# Tuning an antibody Fv against a bacterial cytochrome c

The target is cytochrome c from Bacteroidota: MISACQKNESTTKTPFTNAAVKSIFDSKCASCHAASGSSSGEWFYDPTDYNTSIKNSIHDIYETVYVKKSMPQGTSLSASDLQAFKSWYDAGYPSN

The starting Fv, numbered sequentially along each chain: VH: QVQLVQSGAEVKKPGASVKVSCKASGYGFSYGSNHWVRQAPGQGLEWIGKIDLRNLTTHFNQKFEDRATLTVDRSTSTVYMELSSLRSEDTAVYYCAKTPFGRMRYWGQGTTVTVSS VL: DIQMTQSPSSLSASVGDRVTITCRTSGNIGNGTAWYQQKPGKAPKLLIYNNYPSEDAVPSRFSGSGSGTDYTLTISSLQPEDFATYYCQHYASPGRTFGGGTKVEIK

Backbone model:
Amino acid sequence: MISACQKNESTTKTPFTNAAVKSIFDSKCASCHAASGSSSGEWFYDPTDYNTSIKNSIHDIYETVYVKKSMPQGTSLSASDLQAFKSWYDAGYPSN
Amino acid sequence: QVQLVQSGAEVKKPGASVKVSCKASGYGFSYGSNHWVRQAPGQGLEWIGKIDLRNLTTHFNQKFEDRATLTVDRSTSTVYMELSSLRSEDTAVYYCAKTPFGRMRYWGQGTTVTVSS
Amino acid sequence: DIQMTQSPSSLSASVGDRVTITCRTSGNIGNGTAWYQQKPGKAPKLLIYNNYPSEDAVPSRFSGSGSGTDYTLTISSLQPEDFATYYCQHYASPGRTFGGGTKVEIK
């Protein structure tokens, strides 16, 4: 069935694996925003679906983390983590 | 991808209540907010309210505060909007929408509610 | 309460024209402004958020700009498929007030 290979739906996911920033997301965002998190935030961190979780919200993520520095609540990114985050964002926020 | 599927059209008499369902699939149902927006015939979009899906906190447009109720059935990934004391001016298409960051990225197909005697 | 004043309420333009739609908020609530496109009989579609396209498939002719209290949606070269009503919305405050809408018609 040739048609069965033409999926334009959410069944194809790109994982978020970028070596420069993945650990920042895992250590600073996941405790509140991932499936096991308890935060009342309106953003869900799911590194198995880069497009839905990261890319579709990236400019609001950048606004809160780098520009306003209002996230993460209760902790801060180090200067080197902020530099890595900004460099990644400026490079087009690649998934890998 | 997130999909939102709403229950079918309703015809109600003034004074009755209506309960519209919105079933979500995909993106972490328990996170973010579910919003309800309506559009009367030929009119603009009117925000009704929202429910935060993690802590079930609600916020309403003051216009609907005393008539609207939002509830969640987590086992079916479904949010319900109930509007009571219906009037003819409540005739509208009712949409559910789901956010990240408060913007309404994902929309249901809409549910037409007609209130007539 | 933050009010959104959207203008114009309607406009007519020719294919290829540059179209500008504006929204003004009653107070400065940050840059949390979204723009939606709605075609007859369809749900609204998120087009622009925080002045960026909502997804890669959004045609490059659509752009958002502005900050503070004044925001603009621009269609740089209007196409036949752009007939729709456009709504602005702020999403940085508790209220999710929409602008009144701008109906775009081809003359």
């Amino acid at each position: 069935m040739i048609s069965a290979c033409q999926k334009n739906e959410s069944t194809t996911k790109t994982p978020f694996t970028n070596a420069a920033v993945k650990s920042i997301f895992d250590s600073k965002c996941a405790s509140c925003h991932a499936a096991s998190g308890s935060s009342s935030g309106e953003w869900f961190y799911d590194p198995t679906d880069y497009n839905t979780s990261i890319k579709n919200s990236i400019h609001d993520i950048y606004e809160t983390v780098y520009v306003k520095k209002s996230m993460p609540q209760g902790t801060s990114l180090s200067a080197s983590d902020l530099q890595a985050f900004k460099s990644w964002y400026d490079a087009g926020y690649p998934s890998n | 991808q997130v999909q939102l599927v709403q229950s079918g059209a309703e015809v109600k008499k003034p004074g009755a209540s209506v309960k519209v369902s919105c079933k979500a699939s995909g993106y972490g149902f328990s996170y973010g907010s579910n919003h309800w927006v309506r559009q009367a015939p030929g009119q603009g979009l009117e925000w009704i309210g929202k429910i935060d899906l993690r802590n079930l906190t609600t916020h309403f447009n003051q216009k609907f505060e005393d008539r609207a109720t939002l509830t969640v059935d987590r086992s079916t990934s479904t949010v319900y909007m109930e509007l009571s004391s219906l009037r003819s001016e409540d005739t509208a298409v009712y949409y559910c929408a789901k956010t990240p960051f408060g913007r309404m990225r994902y929309w249901g197909q809409g549910t037409t509610v007609t209130v007539s005697s | 309460d933050i009010q959104m004043t959207q203008s114009p309420s309607s406009l007519s333009a020719s294919v290829g024209d540059r179209v500008t739609i504006t929204c003004r908020t009653s107070g400065n609530i940050g840059n949390g402004t979204a723009w939606y496109q709605q075609k007859p009989g369809k749900a609204p579609k998120l087009l622009i958020y925080n002045n960026y396209p909502s997804e890669d498939a959004v045609p490059s002719r659509f752009s958002g700009s502005g900050s503070g209290t004044d925001y603009t949606l621009t269609i740089s070269s209007l196409q036949p498929e752009d007939f729709a009503t456009y709504y602005c919305q702020h999403y940085a405050s508790p209220g999710r007030t929409f602008g009144g809408g701008t109906k775009v018609e081809i003359k």

Every structure and outcome here comes from computer prediction rather than an assay.

## 1. VH T99→K and F101→R

With VH T99→K and F101→R, the predicted interface is less stable than in the starting design, which remains the current lead. In CDR-H3, T99 only grazes target E42, while F101 makes a backbone hydrogen bond with E42 and packs against target W43, S57, D60 and I61. The mutant cannot be placed reliably. Arginine may suit that partly hydrophobic patch poorly, though K99 could also contribute.

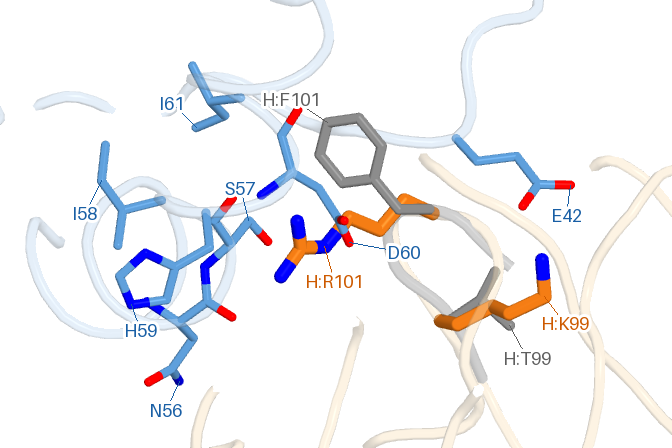
VH F101→R and T99→K, overlaid on the earlier pose near target E42 and N56–I61, with old side chains gray, new ones orange and target residues blue. In every panel, a dashed line is a polar contact in that particular model; some don't hold up in repeat predictions, and the text doesn't count them.

## 2. VL Y91→T

For this binder, VL Y91→T is predicted to hinder binding and is dropped. The CDR-L3 tyrosine packs against target D60 and hydrogen-bonds to it. With threonine, the binding pose becomes uncertain. Threonine keeps a hydroxyl but probably lacks the reach to use it.

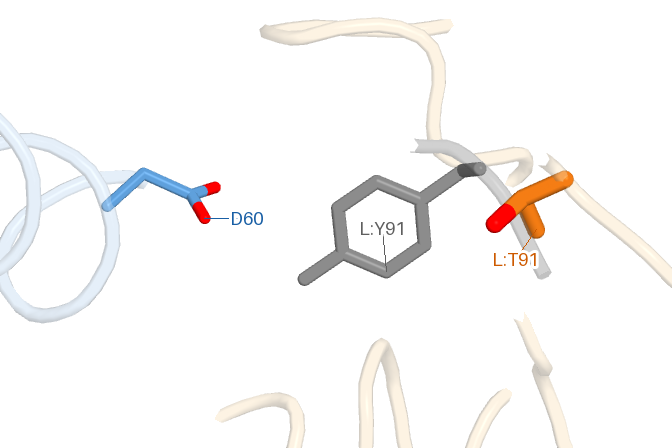
VL Y91→T beside target D60.

## 3. VL R96→S

After VL R96→S, the binder is expected to hold on about as tightly as the current lead. Neither residue makes lasting target contact from this CDR-L3 position, which likely explains the indifference. R96 stays.

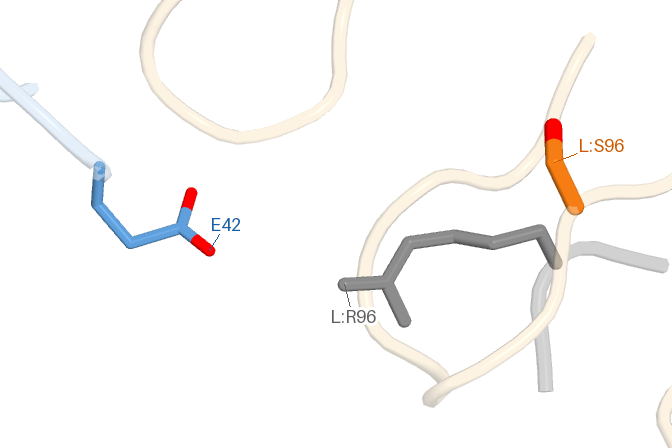
VL R96→S with target E42.

## 4. VH Y27→S and VL Y91→F

When VH Y27→S and VL Y91→F enter the current lead, predicted binding weakens, so neither is kept. Y27 in CDR-H1 hydrogen-bonds to the target F44 backbone and packs against F44 and T52. Serine gives up that ring, while phenylalanine at VL 91 lacks the hydroxyl that bonds to target D60. Either loss could explain why no dependable pose emerges.

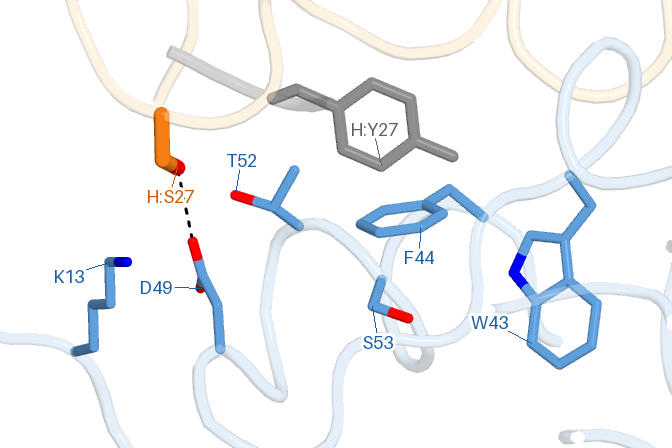
VH Y27→S near target W43, F44, T52 and S53.

## 5. VH G102→P and R103→A

In the VH G102→P and R103→A mutant, the modelled interaction is weaker, and the current lead stands. G102 only brushes target E42, but R103 forms a salt bridge with target D60 and hydrogen bonds with S57 and the N56 backbone. The new pose is unresolved. Alanine cannot supply those side-chain bonds, and proline may also distort CDR-H3.

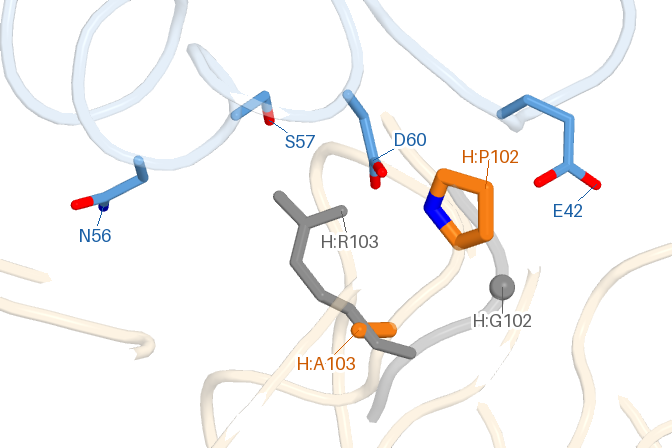
VH R103→A and G102→P with target E42, N56, S57 and D60.

## 6. VL N50→R

Once VL N50→R is introduced, the predicted interaction strengthens, making this the current lead. The CDR-L2 asparagine hydrogen-bonds to target D60. Arginine turns that into a salt bridge and packs against both D60 and E63. A long, positive side chain seems to suit this acidic stretch of helix, despite the like charge of target K68 nearby.

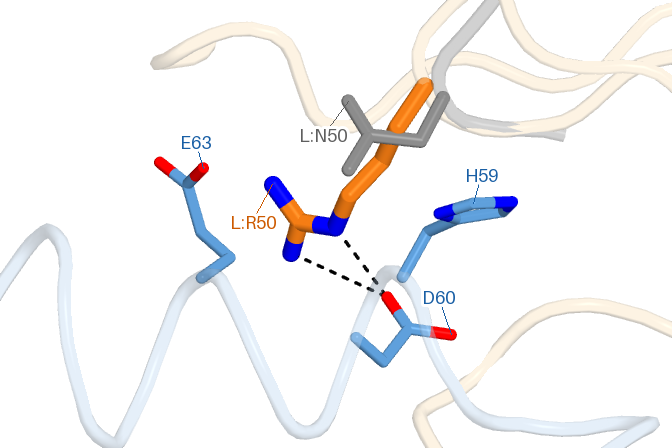
VL N50→R beside target H59, D60 and E63.

## 7. VH G32→I and VL D56→P

The modelled interface after VH G32→I and VL D56→P is far less stable, and both are discarded. G32 in CDR-H1 makes a backbone hydrogen bond with target G41, and D56 in CDR-L2 forms a salt bridge with target K55. The mutant has no trustworthy pose. Proline removes the charge, and β-branched isoleucine may strain the other loop, but their effects cannot be separated.

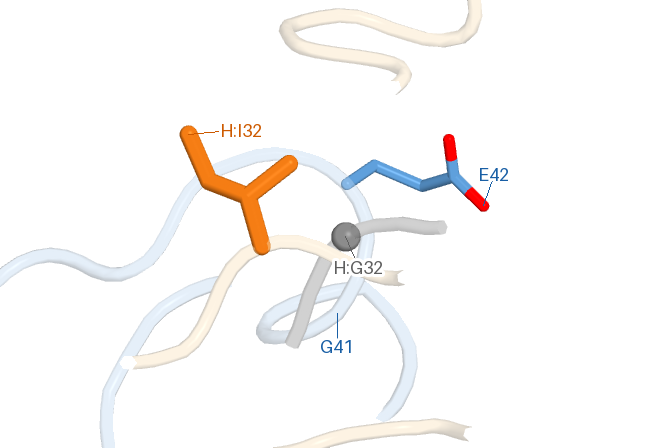
VH G32→I near target G41 and E42.

## 8. VH S33→N and R54→N

Together, VH S33→N and R54→N are predicted to help binding, and the mutant becomes the current lead. In CDR-H1, a faint contact with target G41 becomes a backbone-to-backbone hydrogen bond from N33. In CDR-H2, R54 packs against target S38, whereas N54 skims S38 through G41. Compact polar residues may fit this serine- and glycine-rich segment well, though neither can be credited alone.

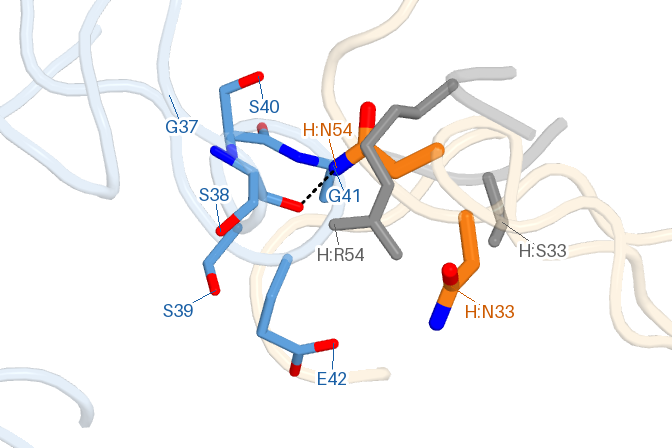
VH R54→N and S33→N along target G37–E42.

## 9. VL Y49→H and Y52→W

After VL Y49→H and Y52→W, the binder is expected to grip more loosely, so the current lead is unchanged. Framework residue Y49 hydrogen-bonds to the backbone of target N56, I58 and H59 and packs against S57, H59 and D60. Histidine manages only glancing contact, while CDR-L2 position 52 packs against H59 with either ring.

Elsewhere, VH K50 gains a salt bridge with target E42, and VL R50 loses one with target E63. The contacts suggest that losing Y49 is the larger cost.

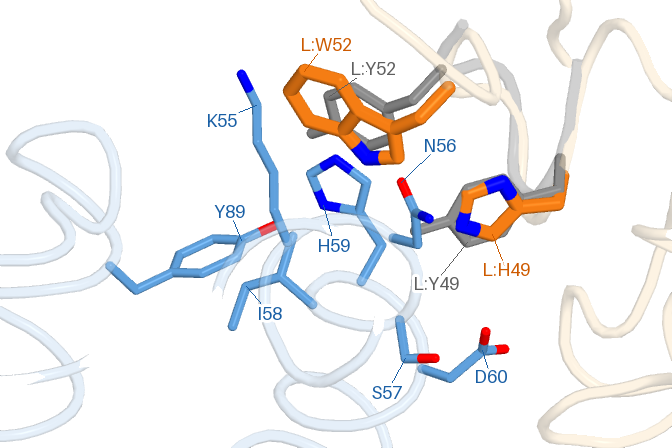
VL Y49→H and Y52→W around target K55–D60.

## 10. VH R103→F and R105→Q

Adding VH R103→F and R105→Q weakens predicted binding, and neither carries forward. Phenylalanine loses arginine's salt bridge to target D60 and its hydrogen bonds to N56 and S57. Q105 still packs against N56, as R105 does. The VH F101 backbone bond to target E42 and the VL R50 bridge to target E63 also disappear. Losing the charge at 103 is a plausible cause.

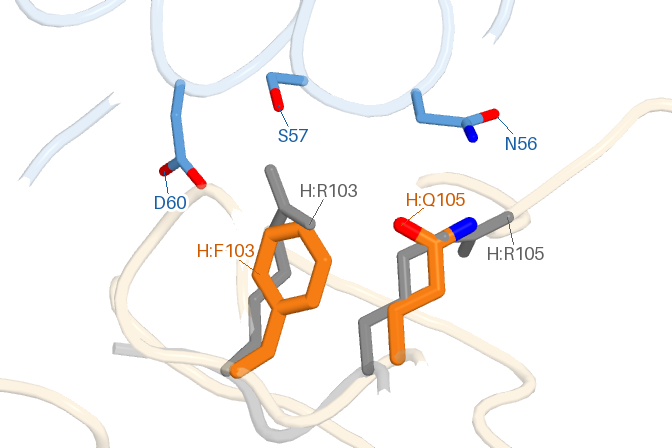
VH R103→F and R105→Q with target N56, S57 and D60.

## 11. VH Y31→I

In the VH Y31→I mutant, the modelled interaction is essentially preserved, and the current lead keeps Y31. This CDR-H1 tyrosine packs against target A35, S40 and F44, while isoleucine retains only F44. Nearby, VH Y27 trades its hydrogen bond to the F44 backbone for one to target D46. Hydrophobic contact with F44 may be all that position 31 needs.

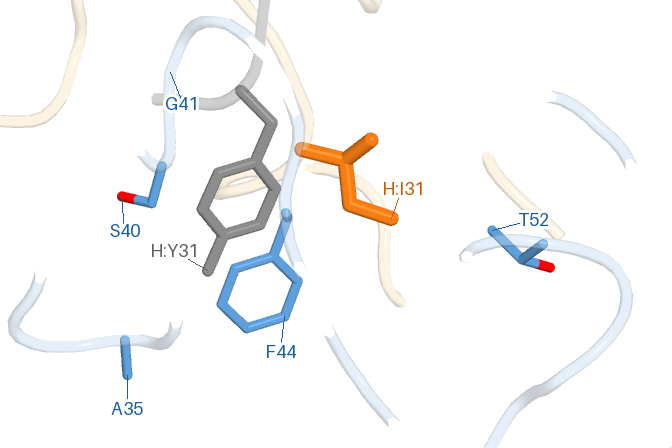
VH Y31→I near target A35, S40 and F44.

## 12. VH R103→K and VL Y52→W

Once VH R103→K and VL Y52→W are introduced, the predicted interaction strengthens greatly, and this becomes the current lead. Lysine keeps the salt bridge with target D60 and the hydrogen bond with S57. It gives up the bond to the N56 backbone, which VH R105 now makes. W52 packs against target H59, as tyrosine does.

The slimmer cation or the broader ring may fit better, but these modest contact changes do not explain so large a gain. W52 also appears in the less favorable mutant 9, so it guarantees nothing by itself.

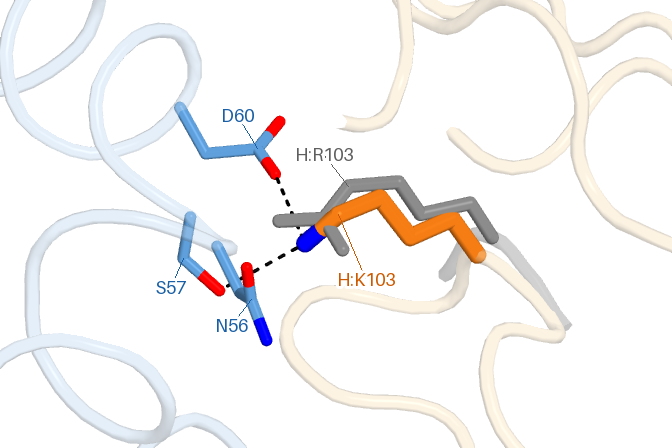
VH R103→K with target N56, S57 and D60.

## 13. VL S54→T and Y91→K

The predicted interface after VL S54→T and Y91→K is much less stable, so both are left behind. S54 in CDR-L2 has only marginal contact with target N56, whereas Y91 packs against and hydrogen-bonds to target D60. The mutant yields no convincing pose. Lysine could in principle pair with D60, but tyrosine's ring and hydroxyl may matter more than charge here. A cost from T54 cannot be excluded.

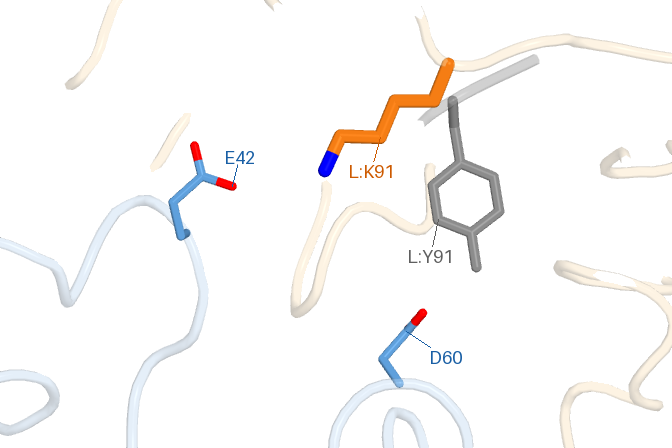
VL Y91→K, overlaid on the earlier pose with target E42 and D60.

## 14. VH N54→G and VL W52→K

VH N54→G with VL W52→K is predicted to hinder binding severely, and the current lead stays. In that lead, N54 hydrogen-bonds to target S40 and the G37 backbone, and W52 rests against target H59. Neither replacement keeps a steady contact. The binder loses a hold on separate parts of the target, and both losses may count.

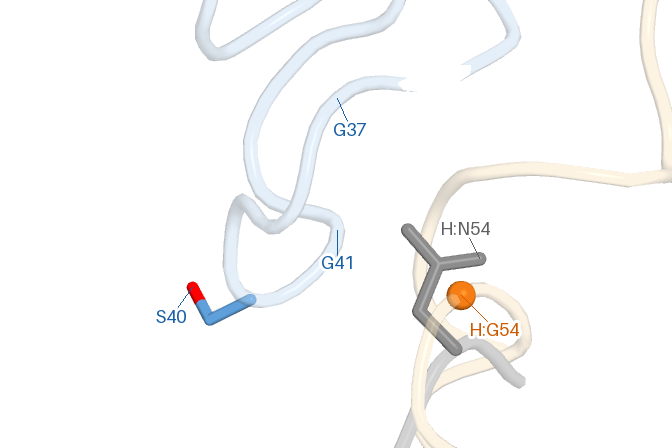
VH N54→G near target G37, S40 and G41.

## 15. VH D52→T and VL Y49→W

After VH D52→T and VL Y49→W, the binder is expected to hold on far more loosely, and neither is adopted. D52 in CDR-H2 only grazes target G41, while Y49 sits snugly along target N56–D60. The mutant's placement is uncertain. Tryptophan is bulkier and lacks tyrosine's hydroxyl, so it may disrupt those backbone hydrogen bonds, although D52 could also help shape its own loop.

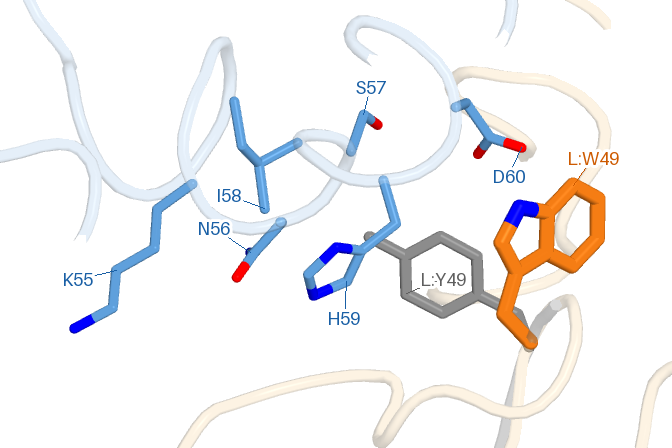
VL Y49→W, overlaid on the earlier pose along target K55–D60.

## 16. VH S30→I and G32→L

When VH S30→I and G32→L enter the current lead, predicted binding improves, and both are kept. The original CDR-H1 residues only brush the target around S40 and G41. I30 makes no lasting contact, but L32 packs against target W43. VH N33 gains a hydrogen bond to the target G41 backbone and VH N54 packs against target S38 and S39, while VH Y106 loses a hydrogen bond to target N56.

Leucine against tryptophan is a plausible source of the gain, though it is not tested alone. The contrast with isoleucine in mutant 7 could reflect side-chain shape or the other differences between those designs.

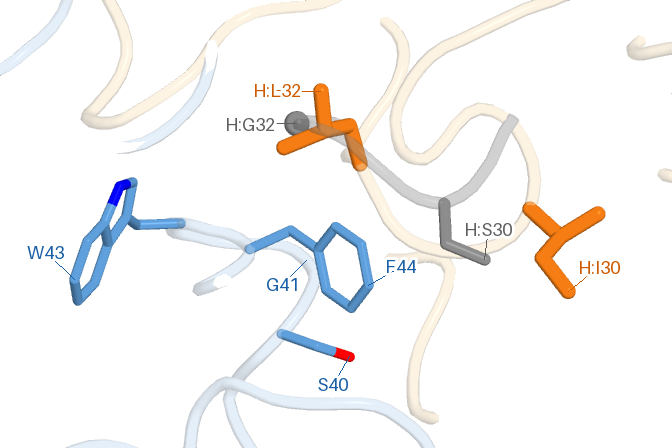
VH G32→L and S30→I with target S40, G41, W43 and F44.

## The resulting Fv

Mutant 16 is the best design overall, with a confidently modelled interface and far better predicted binding than the start. It carries VH S30→I, G32→L, S33→N, R54→N and R103→K, plus VL N50→R and Y52→W.

Its sequence is: VH: QVQLVQSGAEVKKPGASVKVSCKASGYGFIYLNNHWVRQAPGQGLEWIGKIDLNNLTTHFNQKFEDRATLTVDRSTSTVYMELSSLRSEDTAVYYCAKTPFGKMRYWGQGTTVTVSS VL: DIQMTQSPSSLSASVGDRVTITCRTSGNIGNGTAWYQQKPGKAPKLLIYRNWPSEDAVPSRFSGSGSGTDYTLTISSLQPEDFATYYCQHYASPGRTFGGGTKVEIK

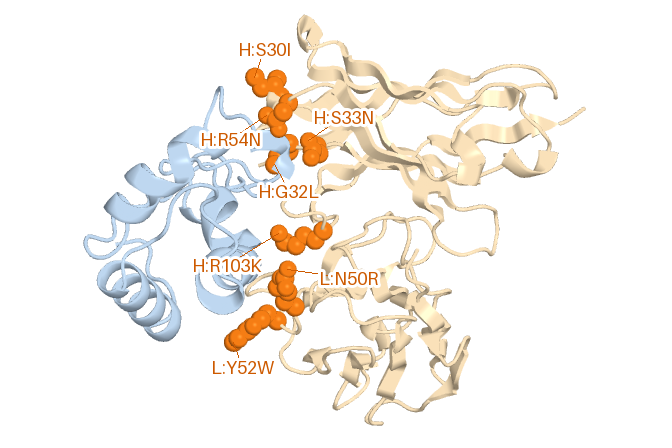
The final complex, with the target pale blue, the binder pale orange and side chains that differ from the start as orange spheres.

## What this target wants

The predictions favor positive charge and hydrogen bonding around target D60. VH K103 and VL R50 form salt bridges with it, and R50 also reaches target E63. Tyrosine is favored at VL 91, against D60, and at VL 49, along the target N56–H59 backbone. VL W52 covers target H59, VL D56 pairs with target K55, and VH R105 bonds to target N56.

Around target W43 and F44, the models favor aromatic or hydrophobic side chains: VH F101, L32, Y27 and either tyrosine or isoleucine at 31. Along target G37–G41, they favor compact hydrogen-bonding residues, with asparagine at VH 33 and 54.

They argue against replacing VL Y49 or Y91, even with another aromatic, against removing the charge at VH 103, and against putting a cation in place of the rings at VH 101 or VL 52. Most of these warnings come from paired mutations, so the case for keeping VL Y91 is the most direct.